# Substitution by Substitution: A Minibinder Against a Retrotransposon Gag Domain

The target is the retrotransposon gag domain-containing protein from Pentapetalae.

Target sequence: MLNITKLEFVALDISGDNYLSWIFDAEIHLDAKNLGETIKEKNEASSHDHARAMIFLRHHLHEGLKSEYLTVKNPFELWANLKERFNHQKTVILPNAHYAWMHLRLQDFKSVREYNSSLFKIVSQLKLHGETITK

Starting binder sequence: SSEKEKRDILLFFLFMAIKEERPDIIEQLYNAVDESLKREALSFLARAFHFMSESPNSSISAAFRRELMRLVERFAQ

Modelled complex:
Amino acid sequence: MLNITKLEFVALDISGDNYLSWIFDAEIHLDAKNLGETIKEKNEASSHDHARAMIFLRHHLHEGLKSEYLTVKNPFELWANLKERFNHQKTVILPNAHYAWMHLRLQDFKSVREYNSSLFKIVSQLKLHGETITK
Amino acid sequence: SSEKEKRDILLFFLFMAIKEERPDIIEQLYNAVDESLKREALSFLARAFHFMSESPNSSISAAFRRELMRLVERFAQ
Repeated sequence: MLNITKLEFVALDISGDNYLSWIFDAEIHLDAKNLGETIKEKNEASSHDHARAMIFLRHHLHEGLKSEYLTVKNPFELWANLKERFNHQKTVILPNAHYAWMHLRLQDFKSVREYNSSLFKIVSQLKLHGETITK
Repeated sequence: SSEKEKRDILLFFLFMAIKEERPDIIEQLYNAVDESLKREALSFLARAFHFMSESPNSSISAAFRRELMRLVERFAQ
């Protein structure tokens, strides 16, 4: 059984090593609070919701990141600035993964083996050039 | 780098499956990956469930939250 203290939403590291994981955790948490609109451009979320989302996001940043973005005004601006800073990988991982997700949903896999094979094929097809995926 | 990419892709698929409330896909993804990725998946799913359970106004359905709980409990065995 997982230790409850290890279920904590980990703050975004100053290196950005956990950026994608942090993004997924943050989106789930914001959606659960009905704050998912606050990080979208030109959203119609209330000032109250913007403040709630901003407090939440800043709480989950490394202290150095908090300081660097101290003057940022709203959740979308913060979200976009973090993306610009940390989404420096010019890979096709997320677009290819999205395409693969749609394909996976359209197939009714009949066994764990078929699903496992399809998942590893997807991972292999989405890997960056120059590395071999091992089974 | 390669293991980080596999983890990121797995978490993306789990994230999408949560958003579309597809416990069948979550179970199939979990069963399909090796032990290291199983640990990453379980950690992510447990965090997602824990936070949903503490938020009274979650947009995720109660039915899906119950299914996610059952999956997390089973995977943690």

Every structure and every binding outcome below is computed, not measured, so experiments could show something different.

## 1. E5F and K19H

A double change is made to the binder: E5F and K19H. The predicted outcome for binding is a steep decline, so the starting design remains the running best. Both residues sit on the binder's helix 1. Glu5 rests against the target's Ile93, while Lys19 has no lasting contact with the target. With Phe5 and His19 in place, the model no longer settles on a trustworthy arrangement of the complex. Phe5 is bulkier than Glu5 and lacks its charge, which may disturb this spot, but the two substitutions cannot be separated.

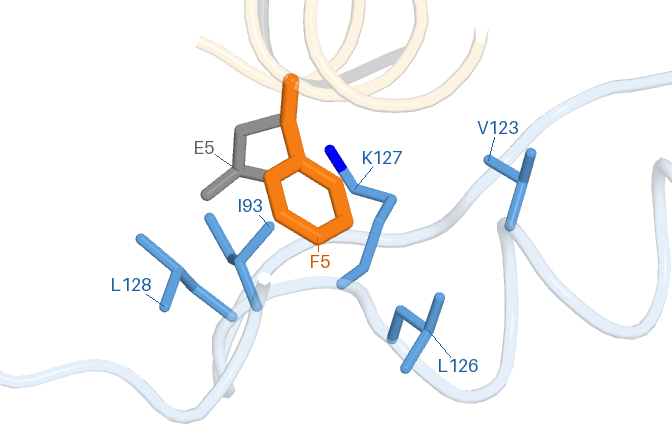
E5F near the target's Ile93 and Leu126, with the old side chain in gray, the new one in orange (laid onto the earlier design's pose) and target residues in blue. Only one of the repeated predictions is pictured each time, with dashes for its possible hydrogen bonds; the discussion ignores those that don't recur across predictions.

## 2. R47K

For the binder in complex with the target, the R47K variant is predicted to be a strongly affinity-reducing change, and it is not kept. Arg47, on helix 3, lies against the target's Leu7 and forms a salt bridge with the target's Asp25. Lysine is also positively charged, yet the model cannot place the complex reliably once it is there. Since this substitution is made alone, the predicted loss belongs to it. A positive charge by itself is apparently not enough here, though the contacts do not show what else arginine supplies.

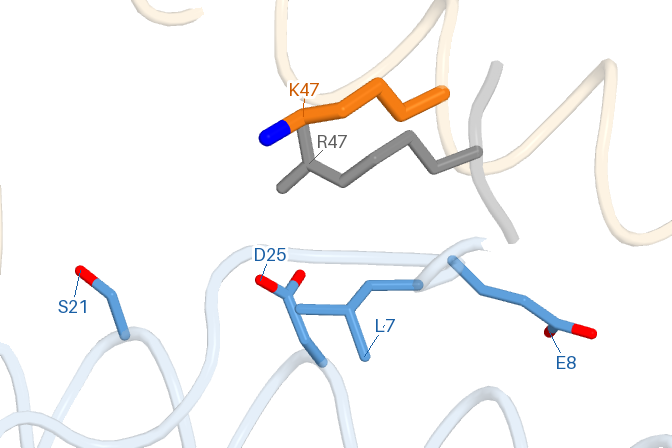
R47K beside the target's Leu7 and Asp25.

## 3. I9Q

Re: I9Q on this binder, the prediction is that it binds the target more tightly, and it becomes the running best. Ile9, on helix 1, touches the target's Ile93 and Leu126. Gln9 keeps Ile93 but gives up Leu126, which the binder's Leu10 and Val33 now cover instead. Arg22 of the binder also gains a salt bridge with the target's Asp108, while Phe44 loses Asp25 and Ser58 loses Ala32. Because neighbors take over the greasy contact, a polar side chain may be well tolerated at position 9.

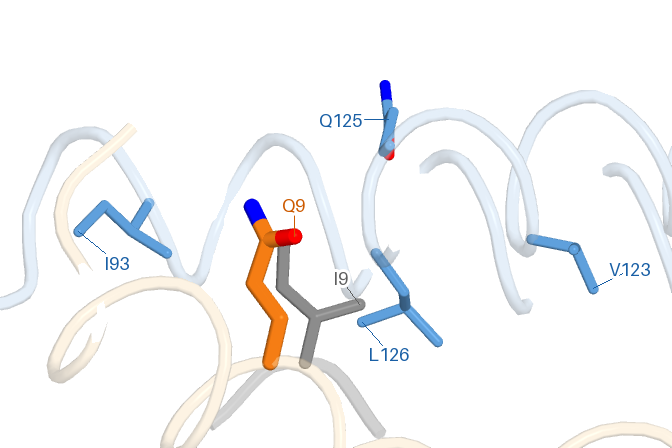
I9Q near the target's Ile93 and Leu126.

## 4. I25A and R47Y

Introduce I25A and R47Y together and what you get is a large predicted decline in binding; the running best, with Gln9, stands. Ile25, on helix 2, sits against the target's Trp101. Arg47 now reaches Leu7, hydrogen-bonds to Ser21 and keeps its salt bridge with Asp25, all on the target. The model finds no dependable pose for the pair. Tyrosine has no positive charge to offer Asp25, and alanine offers Trp101 less surface than isoleucine does. Either loss could matter, and this candidate cannot say which.

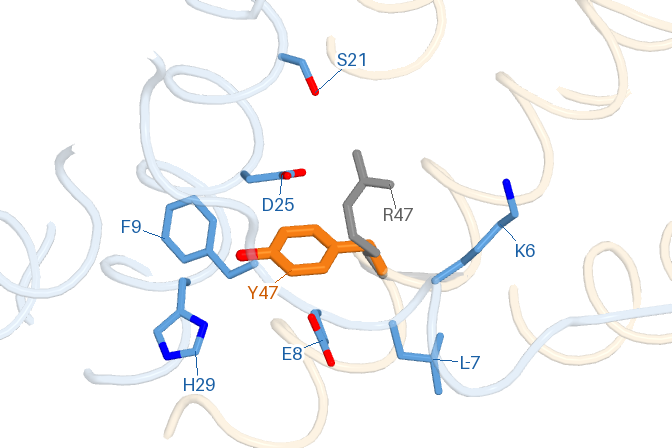
R47Y, laid onto the earlier design's pose, near the target's Leu7, Ser21 and Asp25.

## 5. A17W and A48Y

On this prediction, A17W and A48Y together would make binding much weaker, and the running best is unchanged. Both original residues are small and touch the target directly: Ala17, on helix 1, meets Trp101, and Ala48, on helix 3, meets Ile28. Each is replaced by a large aromatic residue, and the model loses confidence in how the partners dock. A likely reading is that there is little room for a big ring where alanine already sits close to the target, at one of these positions or at both.

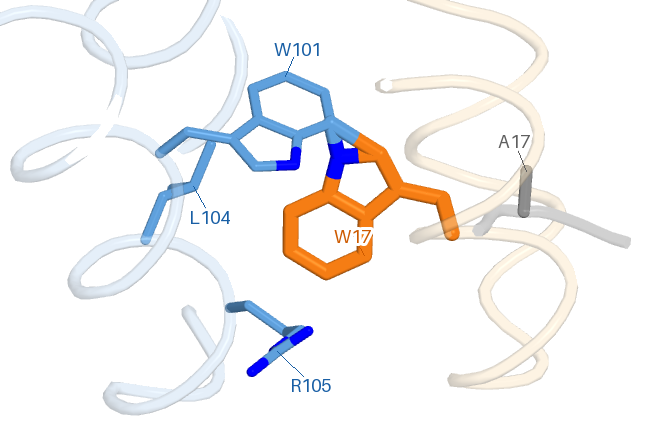
A17W near the target's Trp101, Leu104 and Arg105.

## 6. F15L and A17V

A paired change is made to the binder: F15L and A17V. The predicted outcome for binding is a severe decline, and neither substitution is carried forward. Phe15, on helix 1, covers the target's Phe24, Glu27 and Ile28, while Ala17 again faces Trp101. With Leu15 and Val17 the complex has no reliable predicted arrangement. Leucine is still hydrophobic but has no aromatic ring to set against Phe24, which may be part of the problem. The extra size of Val17 is another possible cause.

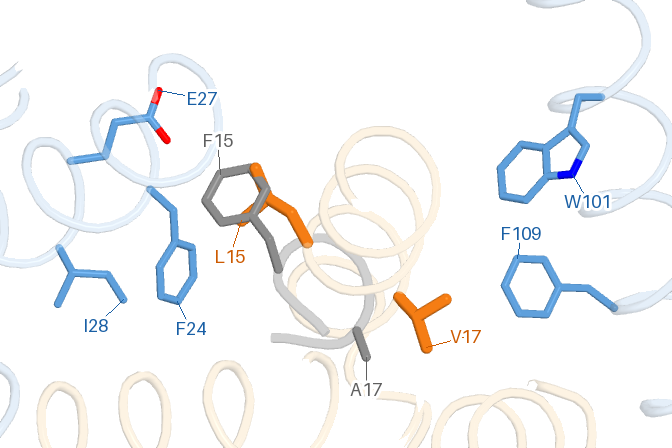
F15L and A17V near the target's Phe24, Ile28 and Trp101.

## 7. F51L and A76D

For the binder in complex with the target, the variant with F51L and A76D is predicted to be a markedly affinity-reducing change, so it is dropped. This time the pose holds and the contacts can be compared. Phe51, on helix 3, spans the target's Phe9, Asp25, Ile28 and His29; Leu51 keeps only His29. Ala76, on helix 4, merely grazes Met1 and Leu2, whereas the side chain of Asp76 hydrogen-bonds to the backbone of Leu2. Ile25 also picks up Tyr115. One site loses contacts and the other gains them, and nothing here shows which substitution does the harm.

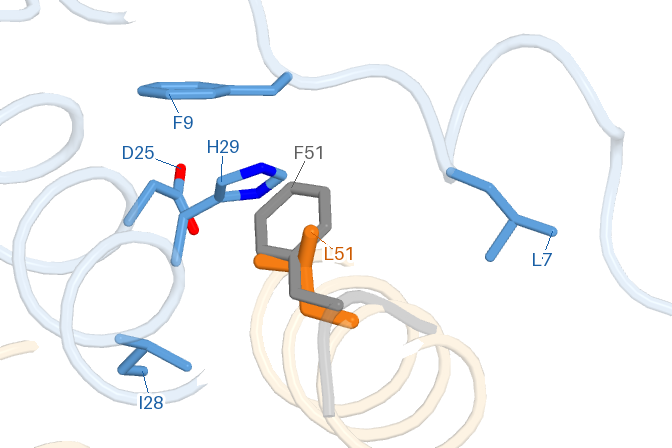
F51L near the target's Phe9, Asp25, Ile28 and His29.

## 8. F15L and Q28E

Re: F15L with Q28E on this binder, the prediction is that it binds the target far more loosely, and the running best keeps its place. Phe15 has the same neighbors as before: the target's Phe24, Glu27 and Ile28. Gln28, on helix 2, leans on the target's Leu119. No credible pose comes back for the double variant. Losing the ring at position 15 is again a plausible cause, but Glu28 also brings a negative charge to a hydrophobic neighbor, so the blame stays shared.

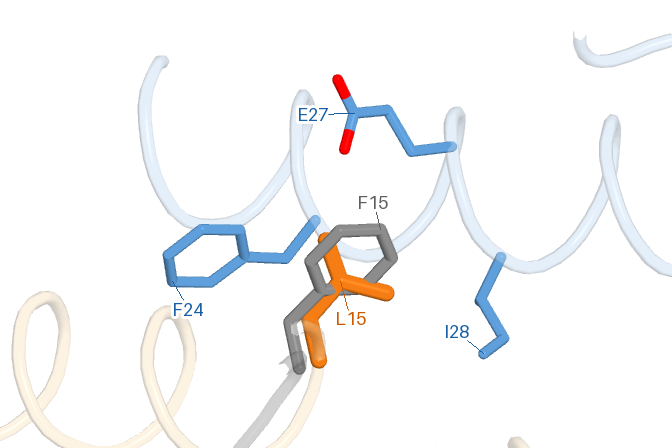
F15L near the target's Phe24, Glu27 and Ile28.

## 9. R7M and F51L

Introduce R7M and F51L and what you get is a large predicted decline in binding; the running best is retained. The side chain of Arg7, on helix 1, hydrogen-bonds to the backbone of the target's Asp17. Met7 makes no lasting contact at all, as expected when a charged, polar group gives way to a hydrophobic one. Leu51 touches Ile28, His29 and Ala32, giving up Phe9 and Asp25. Elsewhere Phe44 gains Asp25, but Met52 loses Ile28 and Ser59 loses a hydrogen bond to Asp31. The separate cost of each substitution is unknown.

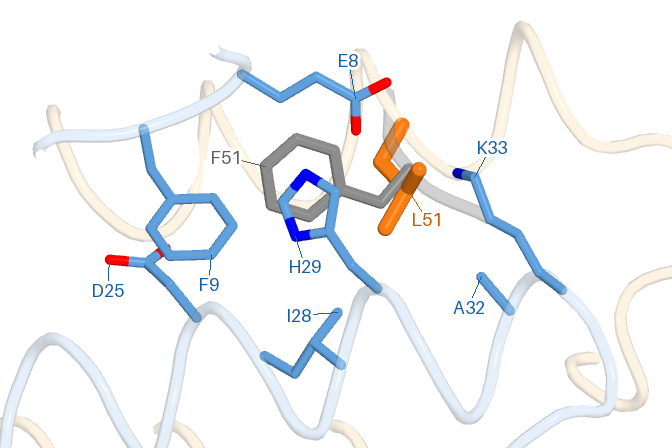
F51L near the target's Phe9, Ile28, His29 and Ala32.

## 10. D8Y and F51L

On this prediction, D8Y and F51L together would make binding much weaker, and the running best does not change. Asp8, on helix 1, sits against the target's Leu20, and Phe51 makes its usual contacts with Phe9, Asp25, Ile28 and His29. The model cannot dock the double variant with any confidence. Tyr8 is much larger than Asp8 and carries no charge, which may not suit the space beside Leu20. Leu51 is present too, so this remains a suspicion.

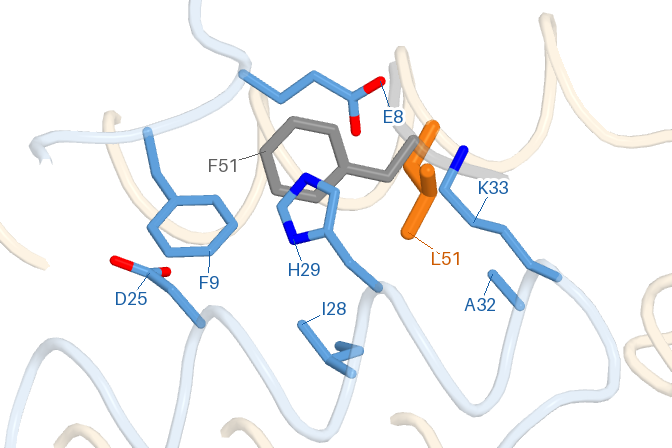
F51L near the target's Phe9, Asp25, Ile28 and His29.

## 11. E20S and A32D

A double change is made to the binder: E20S and A32D. The predicted outcome for binding is a sharp decline, and the running best is kept. Glu20, on helix 1, is held by a hydrogen bond to the target's Trp101 and a salt bridge with its Arg105. Ser20 only brushes Trp101. On helix 2, Ala32 touches Val123, while Asp32 has just a faint contact with Val112. The whole pose shifts, and Glu5, Leu10 and Phe13 lose Ile93, Leu126 and Ile122 respectively. Serine has no negative charge to pair with Arg105, a probable contributor, although Asp32 may add to the damage.

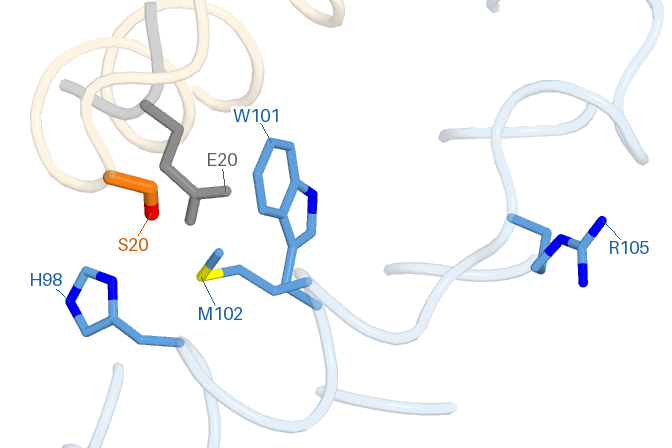
E20S near the target's Trp101 and Arg105.

## 12. F12V and F51L

For the binder in complex with the target, the variant with F12V and F51L is predicted to be a strongly affinity-reducing change, and it goes no further. Phe12, on helix 1, fills a patch formed by the target's Phe24, Leu94, Ala97 and His98. Phe51 works at a separate patch around Ile28 and His29. The model offers no firm pose for the pair. Valine is hydrophobic but much smaller than phenylalanine, so it probably covers less of the first patch; how much Leu51 contributes is unclear.

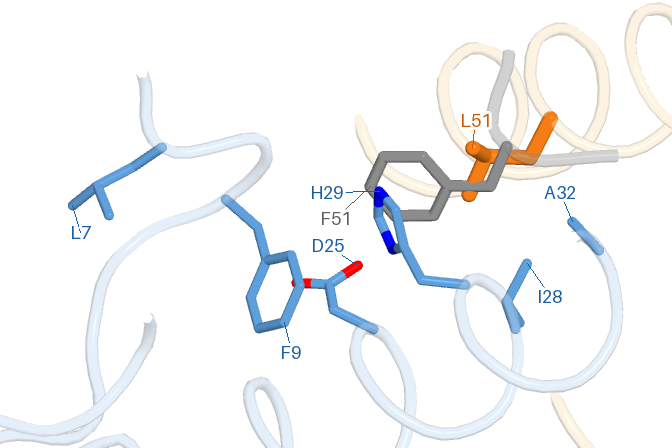
F51L near the target's Phe9, Asp25, Ile28 and His29.

## 13. F15M and S43D

Re: F15M with S43D on this binder, the prediction is that it binds the target far more loosely, so the running best remains. Phe15 still covers the target's Phe24, Glu27 and Ile28. Ser43, on helix 3, has only a slight contact with the target's Lys6. An aspartate there might be expected to attract that lysine, yet the complex has no convincing predicted pose. Methionine is hydrophobic and fairly large but not aromatic, so the missing ring may matter at position 15, with Asp43 as a possible accomplice.

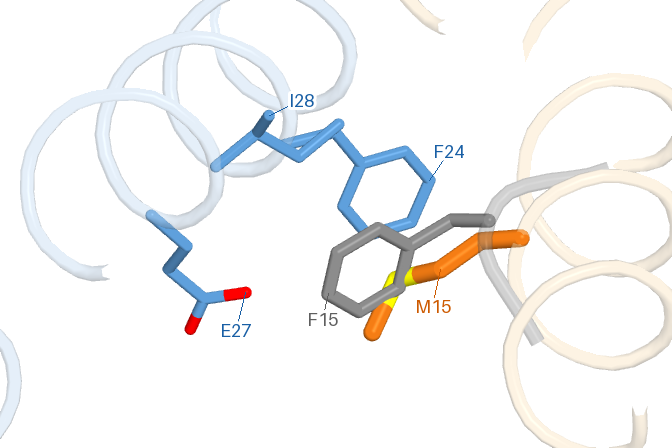
F15M near the target's Phe24, Glu27 and Ile28.

## 14. S36K and F51V

Introduce S36K and F51V and what you get is a predicted improvement in binding; both are carried forward in a new running best. Neither Ser36 nor Lys36, on helix 3, has a lasting contact with the target. Val51 gives up Phe9, Asp25 and Ile28, keeps His29 and adds Ala32. Around Leu126, Gln9 and Phe13 arrive as Leu10 and Val33 leave; Val33 moves to Leu128, and Met52 loses Ile28. A smaller side chain may suit the space near Ala32, but Lys36 came along too, so the gain cannot be assigned.

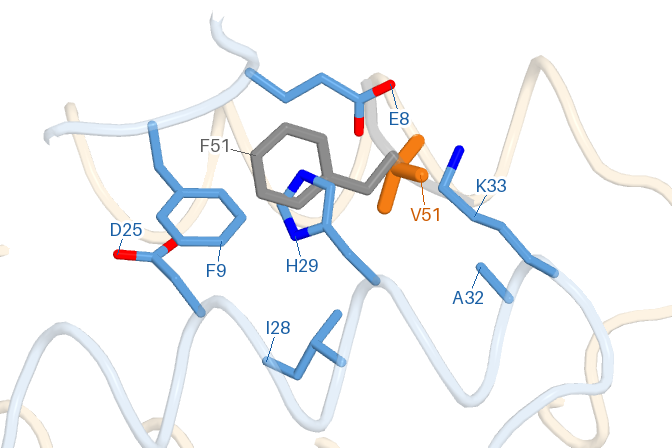
F51V near the target's Phe9, Ile28, His29 and Ala32.

## 15. H50R and S59P

On this prediction, H50R and S59P together would make binding stronger, and the pair joins the running best. On helix 3, position 50 has no steady target contact with either residue. In the loop that follows, Ser59 hydrogen-bonds to the target's Asp31, whereas Pro59 gives that up and rests on Asn34. Nearby, Val51 gains Lys33 and the side chain of Ser58 hydrogen-bonds to the backbone of Ala32. Val33 loses Leu128, and Ala48 loses Ile28. The contacts are rearranged rather than plainly increased, so they do not fully explain the gain or divide it between the two substitutions.

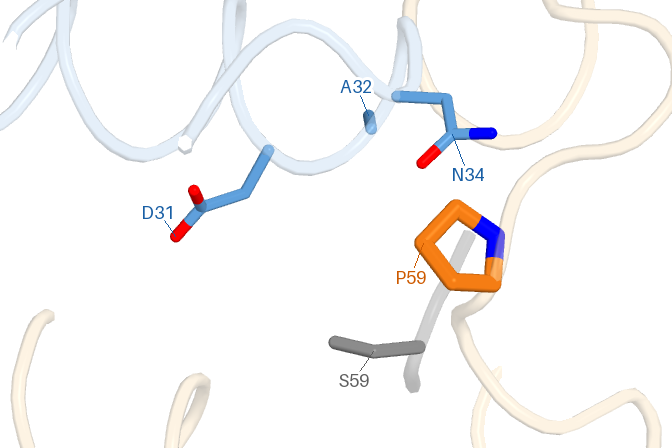
S59P near the target's Asp31, Ala32 and Asn34.

## 16. E20H and F44N

A paired change is made to the binder: E20H and F44N. The predicted outcome for binding is a heavy decline, and the running best holds. Glu20 touches the target's Trp101 and keeps its salt bridge with Arg105. Phe44, on helix 3, lies against Phe24 and Asp25. The double variant has no pose the model can stand behind. Histidine cannot supply the negative charge that Arg105 pairs with, and asparagine swaps a large aromatic surface for a small polar one. Both are reasonable suspects, and they are not tested apart.

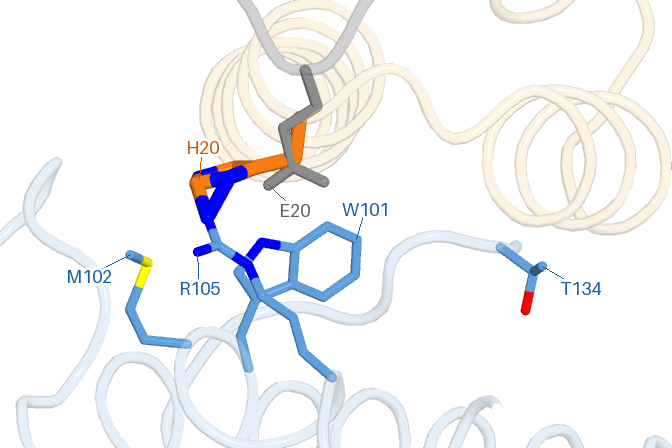
E20H near the target's Trp101 and Arg105.

## 17. F13N and I25Y

For the binder in complex with the target, the variant with F13N and I25Y is predicted to be a strongly affinity-reducing change, and the running best stays put. Phe13, on helix 1, and Ile25, on helix 2, both press against the target's Trp101. After the substitutions, the model cannot settle how the complex fits together. Asn13 is polar where a hydrophobic residue met an aromatic one, and Tyr25 is bulkier than isoleucine. Either could upset the surroundings of Trp101.

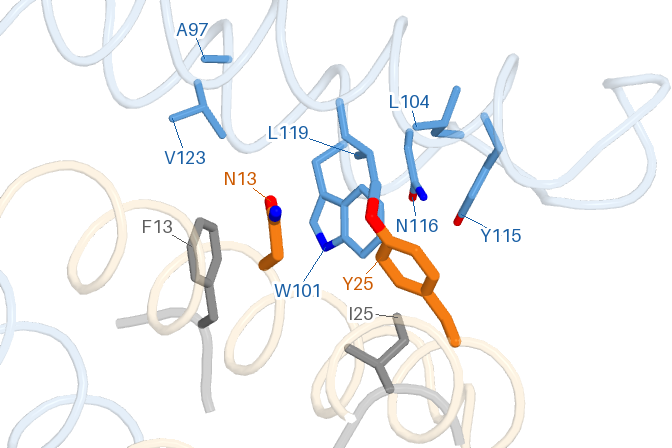
F13N and I25Y near the target's Trp101, Leu104 and Tyr115.

## 18. V51F

Re: V51F on this binder, the prediction is that it binds the target far more loosely, so Val51 is kept. This single substitution restores the phenylalanine of the starting design. Phe51 touches the target's Glu8, Phe9, Asp25, Ile28 and His29, but loses Ala32 and Lys33. The side chain of Ser55 even gains a hydrogen bond to the backbone of Ala32. More contacts therefore come with weaker predicted binding. The larger ring may fit this version of the interface poorly, though the contact list alone does not prove it.

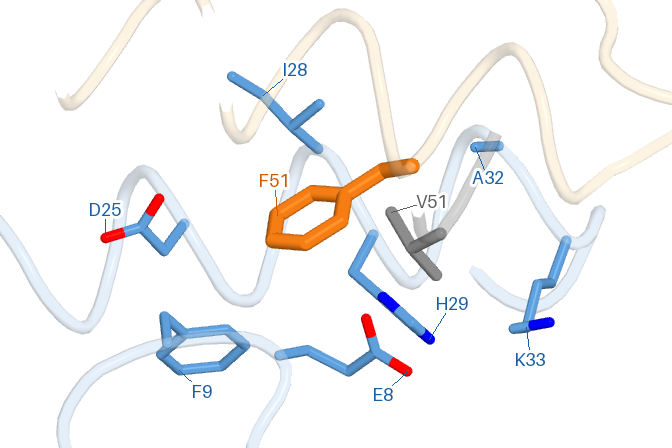
V51F near the target's Phe9, Ile28, His29, Ala32 and Lys33.

## The best design overall

The best design is the one reached with H50R and S59P. Relative to the start it carries I9Q, S36K, H50R, F51V and S59P, and its binding is predicted to be far better.

Final binder sequence: SSEKEKRDQLLFFLFMAIKEERPDIIEQLYNAVDEKLKREALSFLARAFRVMSESPNSPISAAFRRELMRLVERFAQ

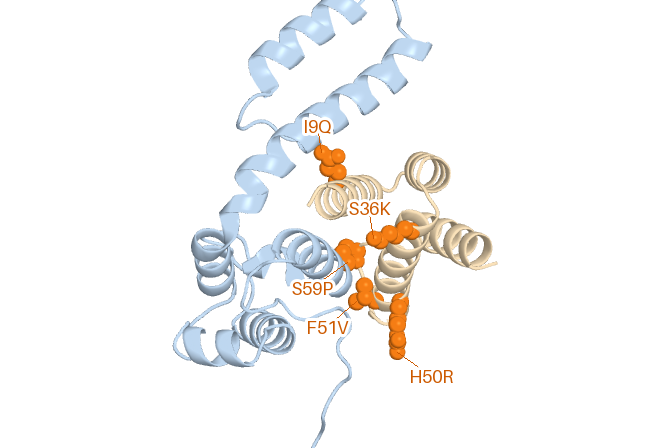
The whole final complex, with the target in pale blue, the binder in pale orange and the side chains that differ from the start as orange spheres.

## What this target wants from a binder

The predictions favor a hydrophobic, largely aromatic face on helix 1. Phe12 and Phe15 meet the target's Phe24 and its neighbors, and Phe13 meets Trp101. Every candidate that replaces one of them fares much worse, including three that put leucine or methionine at position 15. Each also carries a second substitution, so the case is consistent rather than proven. Phe44, also against Phe24, and Ile25, against Trp101, carry the same caution.

Charge matters at two places. Position 47 favors arginine facing the target's Asp25: lysine alone is predicted to cost a great deal, and tyrosine fails in a pair. Position 20 favors glutamate facing Arg105, since serine and histidine both fare badly, again in pairs.

Size needs care. Small residues look preferable at position 17, beside Trp101, and at position 48, though larger ones were tried only in combination. At position 51, valine is clearly favored over phenylalanine in the final setting, despite making fewer contacts. Leucine appears only in losing pairs there, so its own effect is unknown.

Position 9 favors glutamine over isoleucine, a reminder that not every interface position needs to be hydrophobic. Lys36, Arg50 and Pro59 arrive in winning pairs, and their separate contributions remain open. The predictions favor keeping the aromatic face and the two charge pairings, avoiding bulk where the fit is close, and never judging a substitution by its number of contacts alone.